Substitutions in a minibinder against a TfoX/Sxy family protein

The target was a TfoX/Sxy family protein from Bacteroidota.

Target sequence: MALNEKLMARVRELIAAEQYEAAEKKMFGGCCFMVNDKMCVCVRDSHIMVRLDPAGVDEALELPGASQMVMNGRTMTGYVYVDESALGTKKQLAWWVSRALAFNHLARSSKQKKK

Starting minibinder sequence: QERIVDRLFDLFRQYEGEERERALKEYLAEFTSSEEEIENVIEFLKSDEEAARIALLEILANQ

Predicted complex (target, then binder):
């Protein structure tokens, strides 16, 4: 499946609206938006993957279209899938993007070293 | 898919500098002919190692 350029553009706009700059890393049919040299939101053909504060994941999973990322039987705490069908409005998408940006900003101390 | 990601990380941790980039490019070339994608994966690994593992596992699992 090709890149979901419409969803990518919507995510790009919302990141910019919060005054952040993202590097867009296209790979293998997806696009990962990097903010502060850390992954913030990845866009796939029909869903996004967002990186959230683990403390907020339980609340996030109550929303429609949200599911916990599990790989090889292991829960990927803090990584949530959101189906595009639940992202139809600007408010719906902005809720996820804002939370991903909030965690990205807070998590920088352990992952921010540039060498 | 997990084996591929594990191998990428073995190479990432085993080498440094130009040798690392060469080793990663050679391995990634088995999966894509896009130099842009290869460079993006390498930069992702260098920027945010934990997230790179998770994103690559997700991407490769879905083909």
């Amino acid at each position: 499946m090709a890149l979901n350029e419409k969803l990518m553009a919507r995510v790009r706009e919302l990141i910019a609206a919060e005054q952040y700059e993202a590097a867009e890393k296209k790979m293998f049919g997806g696009c990962c938006f990097m903010v502060n040299d850390k992954m913030c939101v990845c866009v796939r053909d029909s869903h996004i993957m967002v990186r959230l504060d683990p403390a907020g994941v339980d609340e996030a999973l109550e929303l429609p279209g949200a599911s916990q990322m599990v790989m090889n039987g292991r829960t990927m705490t803090g990584y949530v899938y959101v189906d595009e069908s639940a992202l139809g409005t600007k408010k719906q998408l902005a809720w996820w993007v804002s939370r991903a940006l909030a965690f990205n900003h807070l998590a920088r101390s352990s992952k921010q070293k540039k060498k | 898919q997990e084996r591929i990601v594990d191998r990428l990380f073995d190479l990432f941790r085993q080498y440094e500098g130009e040798e690392r980039e060469r080793a990663l490019k050679e391995y990634l070339a088995e999966f894509t002919s896009s130099e842009e994608e290869i460079e993006n994966v390498i930069e992702f690994l260098k920027s945010d190692e934990e997230a790179a593992r998770i994103a690559l596992l997700e991407i490769l699992a879905n083909q």

Every structure and binding outcome described here was computed, and none was measured.

Round 1 made E50L in helix 4 of the binder, and predicted affinity was far lower. E50 had formed a salt bridge with target R51, which an uncharged leucine could not replace. Losing that charge pair was a plausible cause, but the variant could not be placed reliably on the target, so its new contacts were unknown. The starting sequence remained the working design.

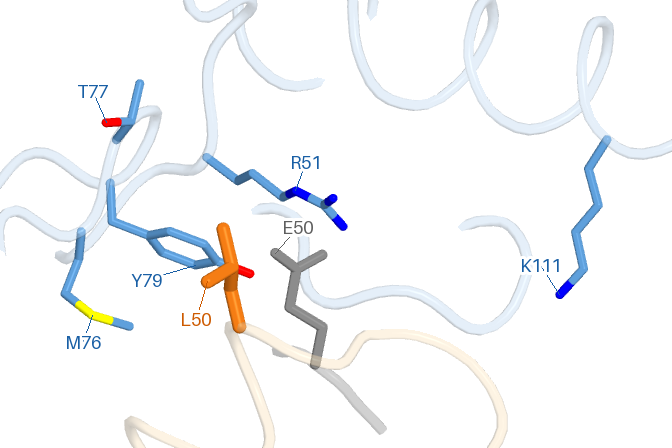
E50L is shown near target R51, M76 and Y79, with the old side chain in gray, the new one in orange and target residues in blue. Each close-up shows one of several predicted models, with close polar atoms joined by dashes; the text goes by what most predictions agree on, which may be fewer bonds.

In round 2, L56N, also in helix 4, was predicted to be very harmful and was dropped. L56 had rested against the ring of target F28, whereas the asparagine variant gave no dependable model of the complex. A small polar amide probably suited these hydrophobic surroundings poorly, and it may also have destabilized the helix.

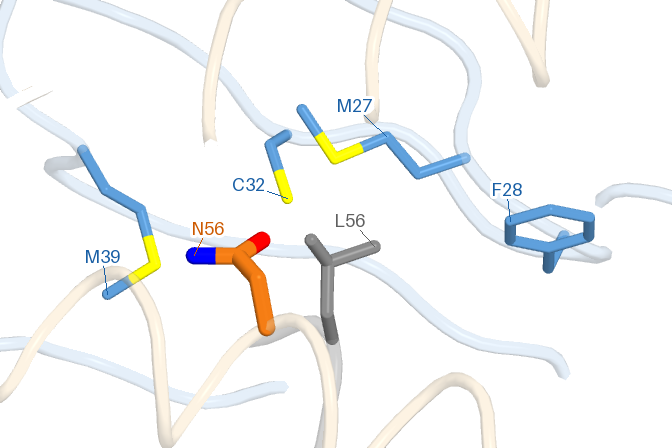
L56N is shown with target M27, F28, C32 and M39.

Round 3 tried E58F, further along helix 4, and predicted binding was improved. The glutamate had made a salt bridge with target R44 and a hydrogen bond to H47, while touching M69 and Y81. Phenylalanine gave up those polar side-chain interactions but lay against target C42, V43, R44, H47, I48, M49, M69 and Y81, and its backbone hydrogen-bonded to R44. Elsewhere, binder R53 reached target M71, while binder T32 and F44 lost target F28 and M39, respectively. Filling this partly hydrophobic pocket with a ring appeared to be worth more than the charge pair. E58F entered the working design.

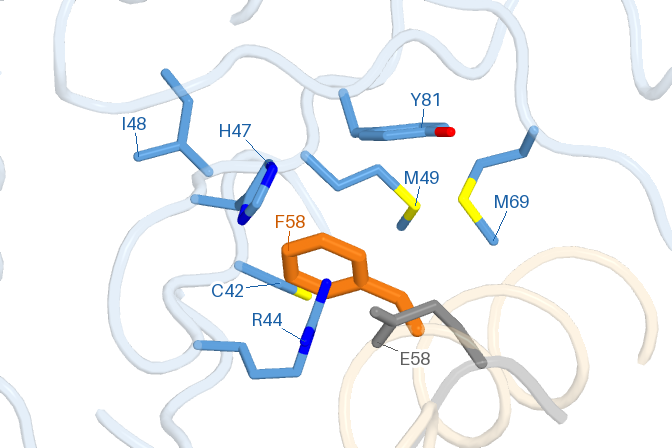
E58F is shown among target C42, R44, H47, I48, M49, M69 and Y81.

I54E, in helix 4, scored below the working design in round 4 and was not kept. Isoleucine had contacted target M49, M69, M71, M76 and Y79. Glutamate retained only M49, M76 and Y79, and binder R53 also lost target M71. The likely difficulty was the cost of drawing a charged group out of water onto a methionine-rich surface.

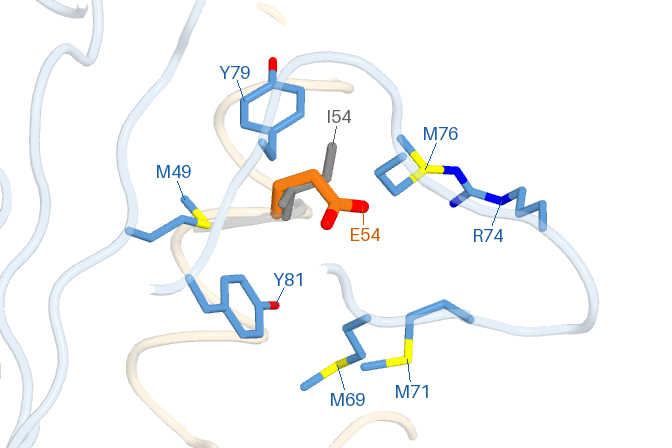
I54E is shown with target M49, M69, M71, M76 and Y79.

Round 5 made L60I at the end of helix 4, and predicted binding was reduced. Both isomers lay against target F28, and binder T32 even regained contact with that ring, so the contacts did not explain the decline. Isoleucine branches closer to the backbone and may have fitted the helix less comfortably. L60 stayed.

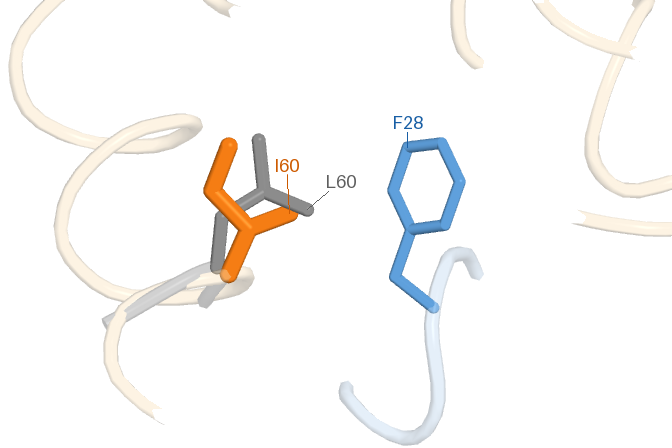
L60I is shown beside target F28.

With I54P in round 6, predicted affinity was higher. Proline kept only M76 and Y79 from the target patch that isoleucine had covered. Other parts of the binder shifted: T32 met target F28, F44 exchanged target M27 for M39, and S47 gained a hydrogen bond to the backbone of target D37, although E50 lost target M76. Proline usually disturbs a helix, but here it may have adjusted how helix 4 sat while remaining nonpolar, unlike the glutamate tried earlier. The working design now carried I54P/E58F.

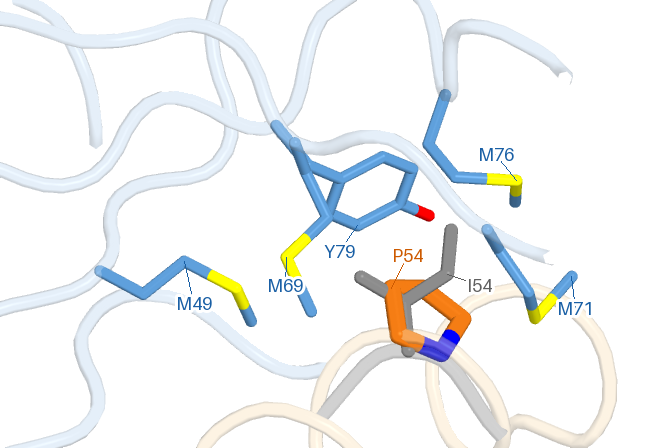
I54P is shown with target M49, M69, M71, M76 and Y79.

Round 7 introduced L28T in helix 2, a substitution expected to reduce affinity. Binder L28 had leaned on target F28, which the shorter threonine only grazed, and the hydrogen bond from binder S47 to target D37 disappeared. A longer hydrophobic side chain seemed better able to cover the ring, and leucine was retained.

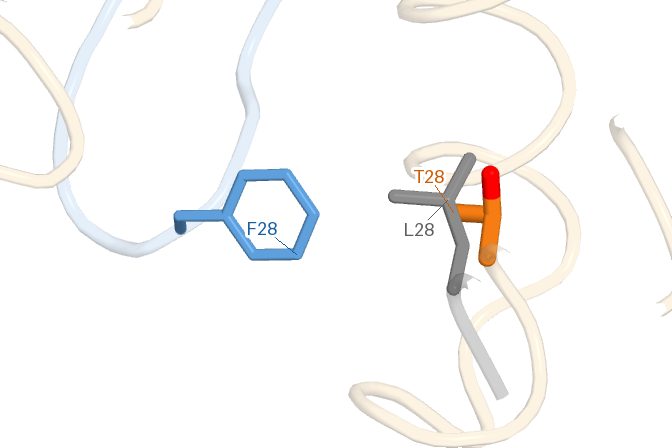
Binder substitution L28T is shown beside target F28.

Round 8 combined L56M/F58Q in helix 4, and predicted binding was greatly reduced. Methionine made fuller contact with target M27 than L56 had. Glutamine touched target R44, H47 and Y81, hydrogen-bonding to H47 and, through its backbone, to R44, but it lost the ring's contacts with C42, V43, I48 and M49. A partly emptied pocket was a reasonable explanation, though neither substitution was tested alone. Both were discarded.

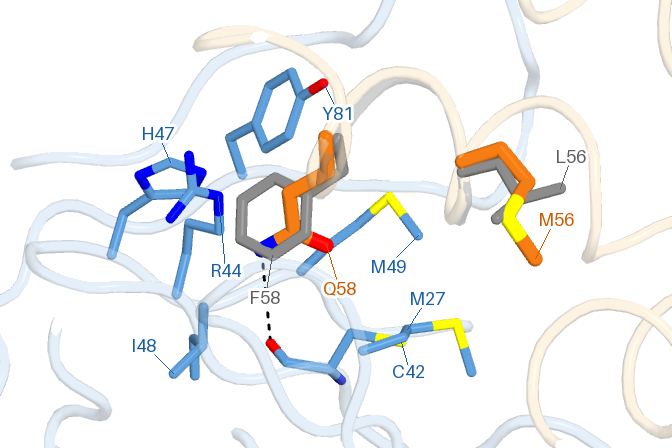
L56M/F58Q is shown with target M27, C42, R44, H47, I48, M49 and Y81.

In round 9, F58R scored far below the working design. Arginine reached target H47, M69 and Y81 and made a backbone hydrogen bond to R44, but no longer touched C42, V43, I48 or M49. The neighboring binder residue I59 also lost target G30 and C32. A flexible, charged side chain apparently could not fill the space as a ring did, and positive charge near target R44 may have added a penalty. F58 was kept.

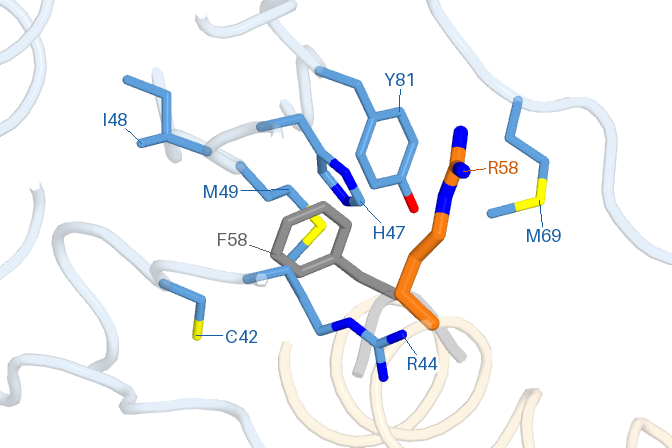
F58R is shown among target C42, R44, H47, I48, M49, M69 and Y81.

Round 10 placed F31W in helix 2, and predicted binding was essentially unchanged. Like phenylalanine, tryptophan only brushed target F28, while binder V41 lost its contact with that residue. The larger ring seemed to add no useful surface, and it was not adopted.

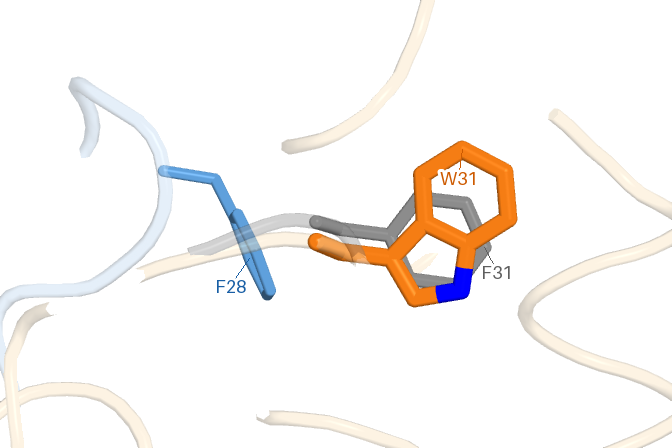
F31W is shown beside target F28.

E37R/L60Y, in helices 3 and 4, was predicted to be very harmful in round 11. E37 had touched target M27 and hydrogen-bonded to the backbone of F28; arginine touched both but bonded to the backbone of M27 instead. Tyrosine met target F28 as L60 had. Elsewhere, the salt bridge from binder E43 to target K25 and the hydrogen bond from binder S47 to target D37 were lost. Replacing a hydrogen-bond acceptor with a positively charged donor may have displaced helix 3, but the bulkier tyrosine could also have been responsible. Neither was carried forward.

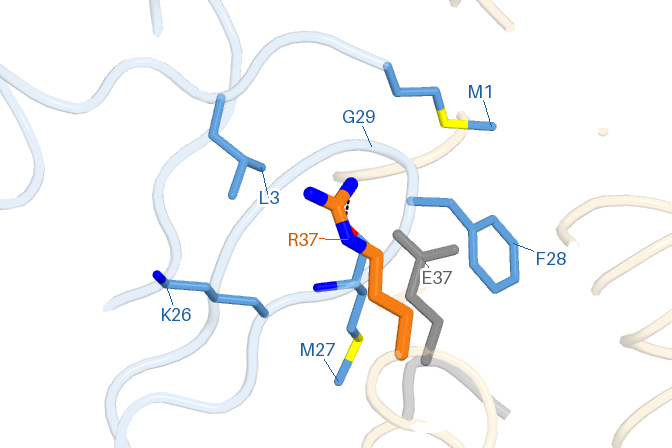
E37R is shown with target K26, M27, F28 and G29.

Round 12 made E49P/A51G at the start of helix 4, and the pair was expected to enhance affinity. Position 49 had no persistent target contact before or after. A51 had sat against target M39 and Y79, whereas glycine only skimmed R51 and Y79. The gains lay elsewhere: binder F44 met target M27, binder P54 met target M49, and binder A55 met target M39. Proline often suits the first turn of a helix, and removing the alanine methyl may have let the binder settle closer, but the two effects could not be separated. Both substitutions joined the working design.

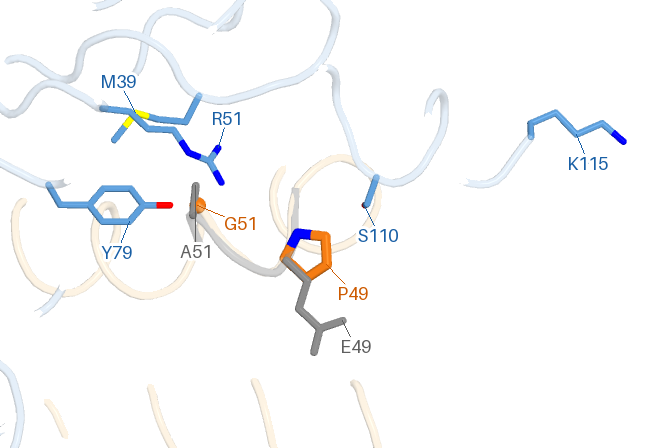
E49P/A51G is shown with target M39, R51 and Y79.

In round 13, F44L in helix 3 was predicted to be harmless but offered no clear gain. Phenylalanine had spanned target M27, C32, M34 and M39, while leucine reached only M27 and M34. A smaller hydrophobic side chain therefore seemed sufficient on this patch. The working design kept F44.

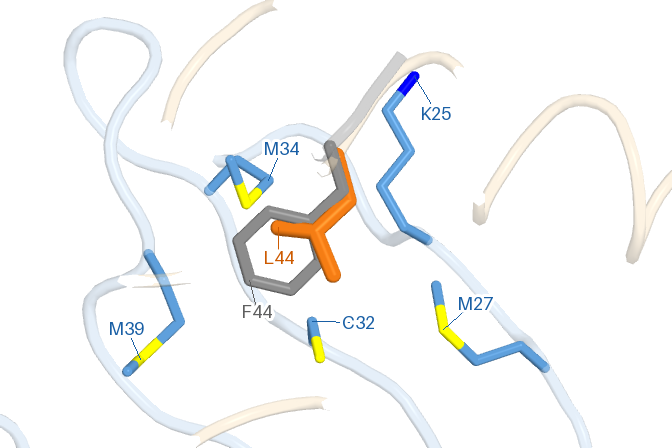
F44L is shown with target K25, M27, C32, M34 and M39.

Round 14 tried F31Y in helix 2, and predicted affinity stayed about level. Tyrosine had the same glancing contact with target F28 as phenylalanine, and binder S47 picked up a contact with target K111. Together with F31W, this suggested a peripheral position that tolerated different aromatic rings. F31 remained.

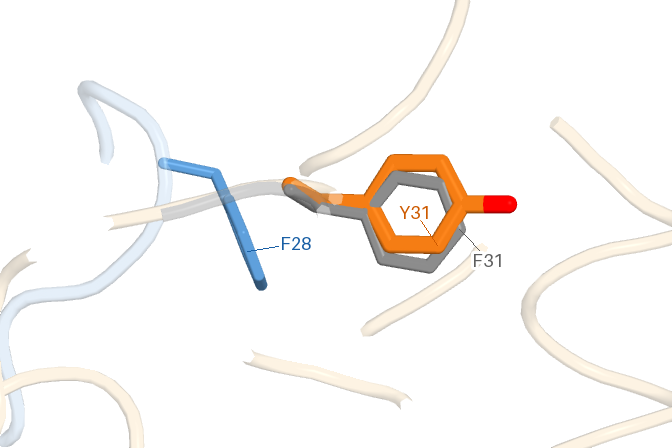
F31Y is shown beside target F28.

D6E, in helix 1, left predicted binding about the same in round 15 and was not taken up. Neither aspartate nor glutamate made lasting contact with the target. Keeping the charge while slightly lengthening a side chain outside the interface presumably changed little.

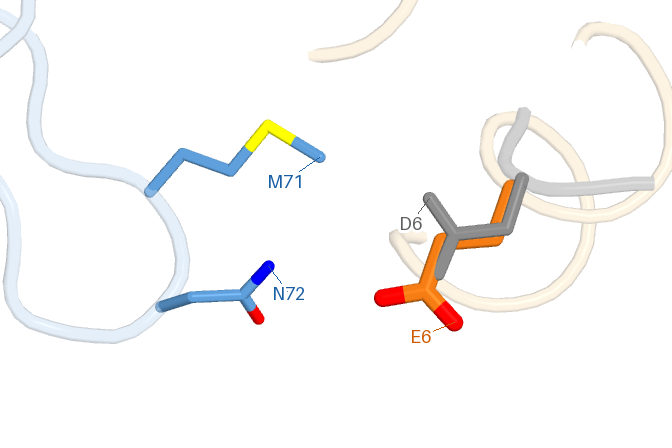
D6E is shown with target M71 and N72.

Round 16 made F44E in helix 3, and predicted affinity was much lower. Of target M27, C32, M34 and M39, which the ring had covered, glutamate touched only M34. Binder I59 lost contact with target R44, but that had also happened with the tolerated F44L. The contrast with leucine pointed to charge on a hydrophobic patch as the likelier problem, and F44 stayed.

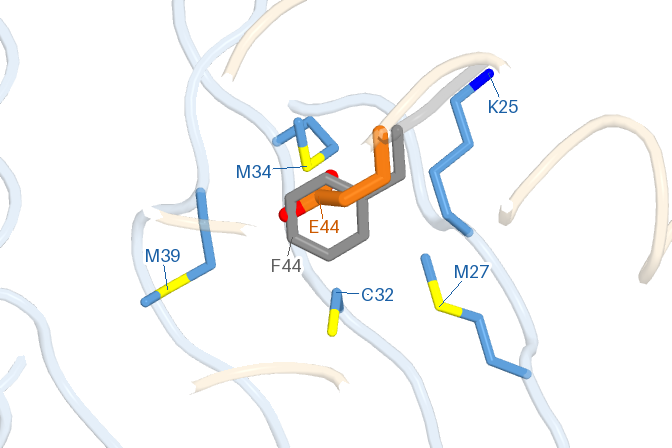
F44E is shown with target K25, M27, C32, M34 and M39.

In round 17, F58Y in helix 4 scored about level with the working design. Tyrosine preserved the ring's contacts except for target V43, and it hydrogen-bonded with target R44 and H47. Meanwhile binder R53, P54 and A55 lost target M71, M49 and M39, respectively. The new bonds may have been offset by those losses or by the cost of burying a hydroxyl. F58 was retained.

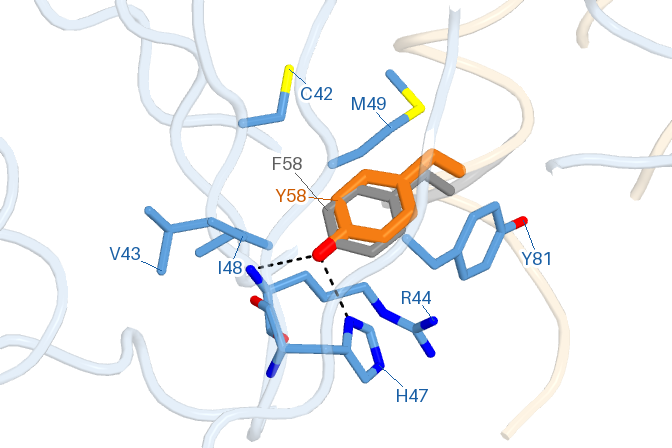
F58Y is shown among target C42, V43, R44, H47, I48, M49 and Y81.

The best design overall carried E49P/A51G/I54P/E58F. Its predicted binding was greatly improved over the start, and its interface was modelled with confidence.

Final sequence: QERIVDRLFDLFRQYEGEERERALKEYLAEFTSSEEEIENVIEFLKSDPEGARPALLFILANQ

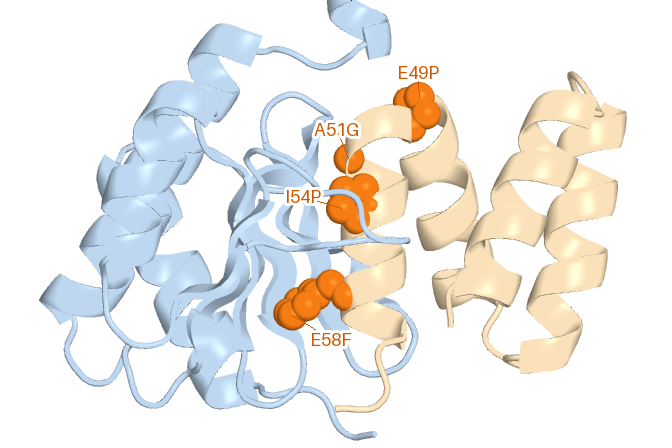
The whole final complex is shown with the target in pale blue, the binder in pale orange and the side chains that differ from the start as orange spheres.

Taken together, the predictions favored an interface carried by binder helices 3 and 4, with an aromatic ring at position 58 filling the pocket formed by target C42, V43, R44, H47, I48, M49 and Y81. Phenylalanine and tyrosine served about equally, while glutamate, arginine and a pair of substitutions that included glutamine fared worse. Binder position 44 called for a hydrophobic side chain, phenylalanine or leucine, against target M27 and M34. Around target M27 and F28, the models preferred leucine at binder positions 28, 56 and 60 to threonine, asparagine and isoleucine, respectively. They also favored proline at binder position 54, against target M76 and Y79, and P49 with G51 as a pair.

The favored design kept polar contacts alongside these hydrophobic ones: binder D48 and E50 paired with target R51, binder E43 paired with target K25, and binder E37, N40, S47 and D48 hydrogen-bonded to the target backbone. Of these, only E50 was changed alone, and the result supported keeping it acidic. Binder positions 6 and 31 tolerated conservative substitutions without benefit. Above all, the predictions argued against putting charge on the methionine-rich surfaces facing binder positions 44 and 54, making the residues around target F28 polar, or giving up the ring at binder position 58.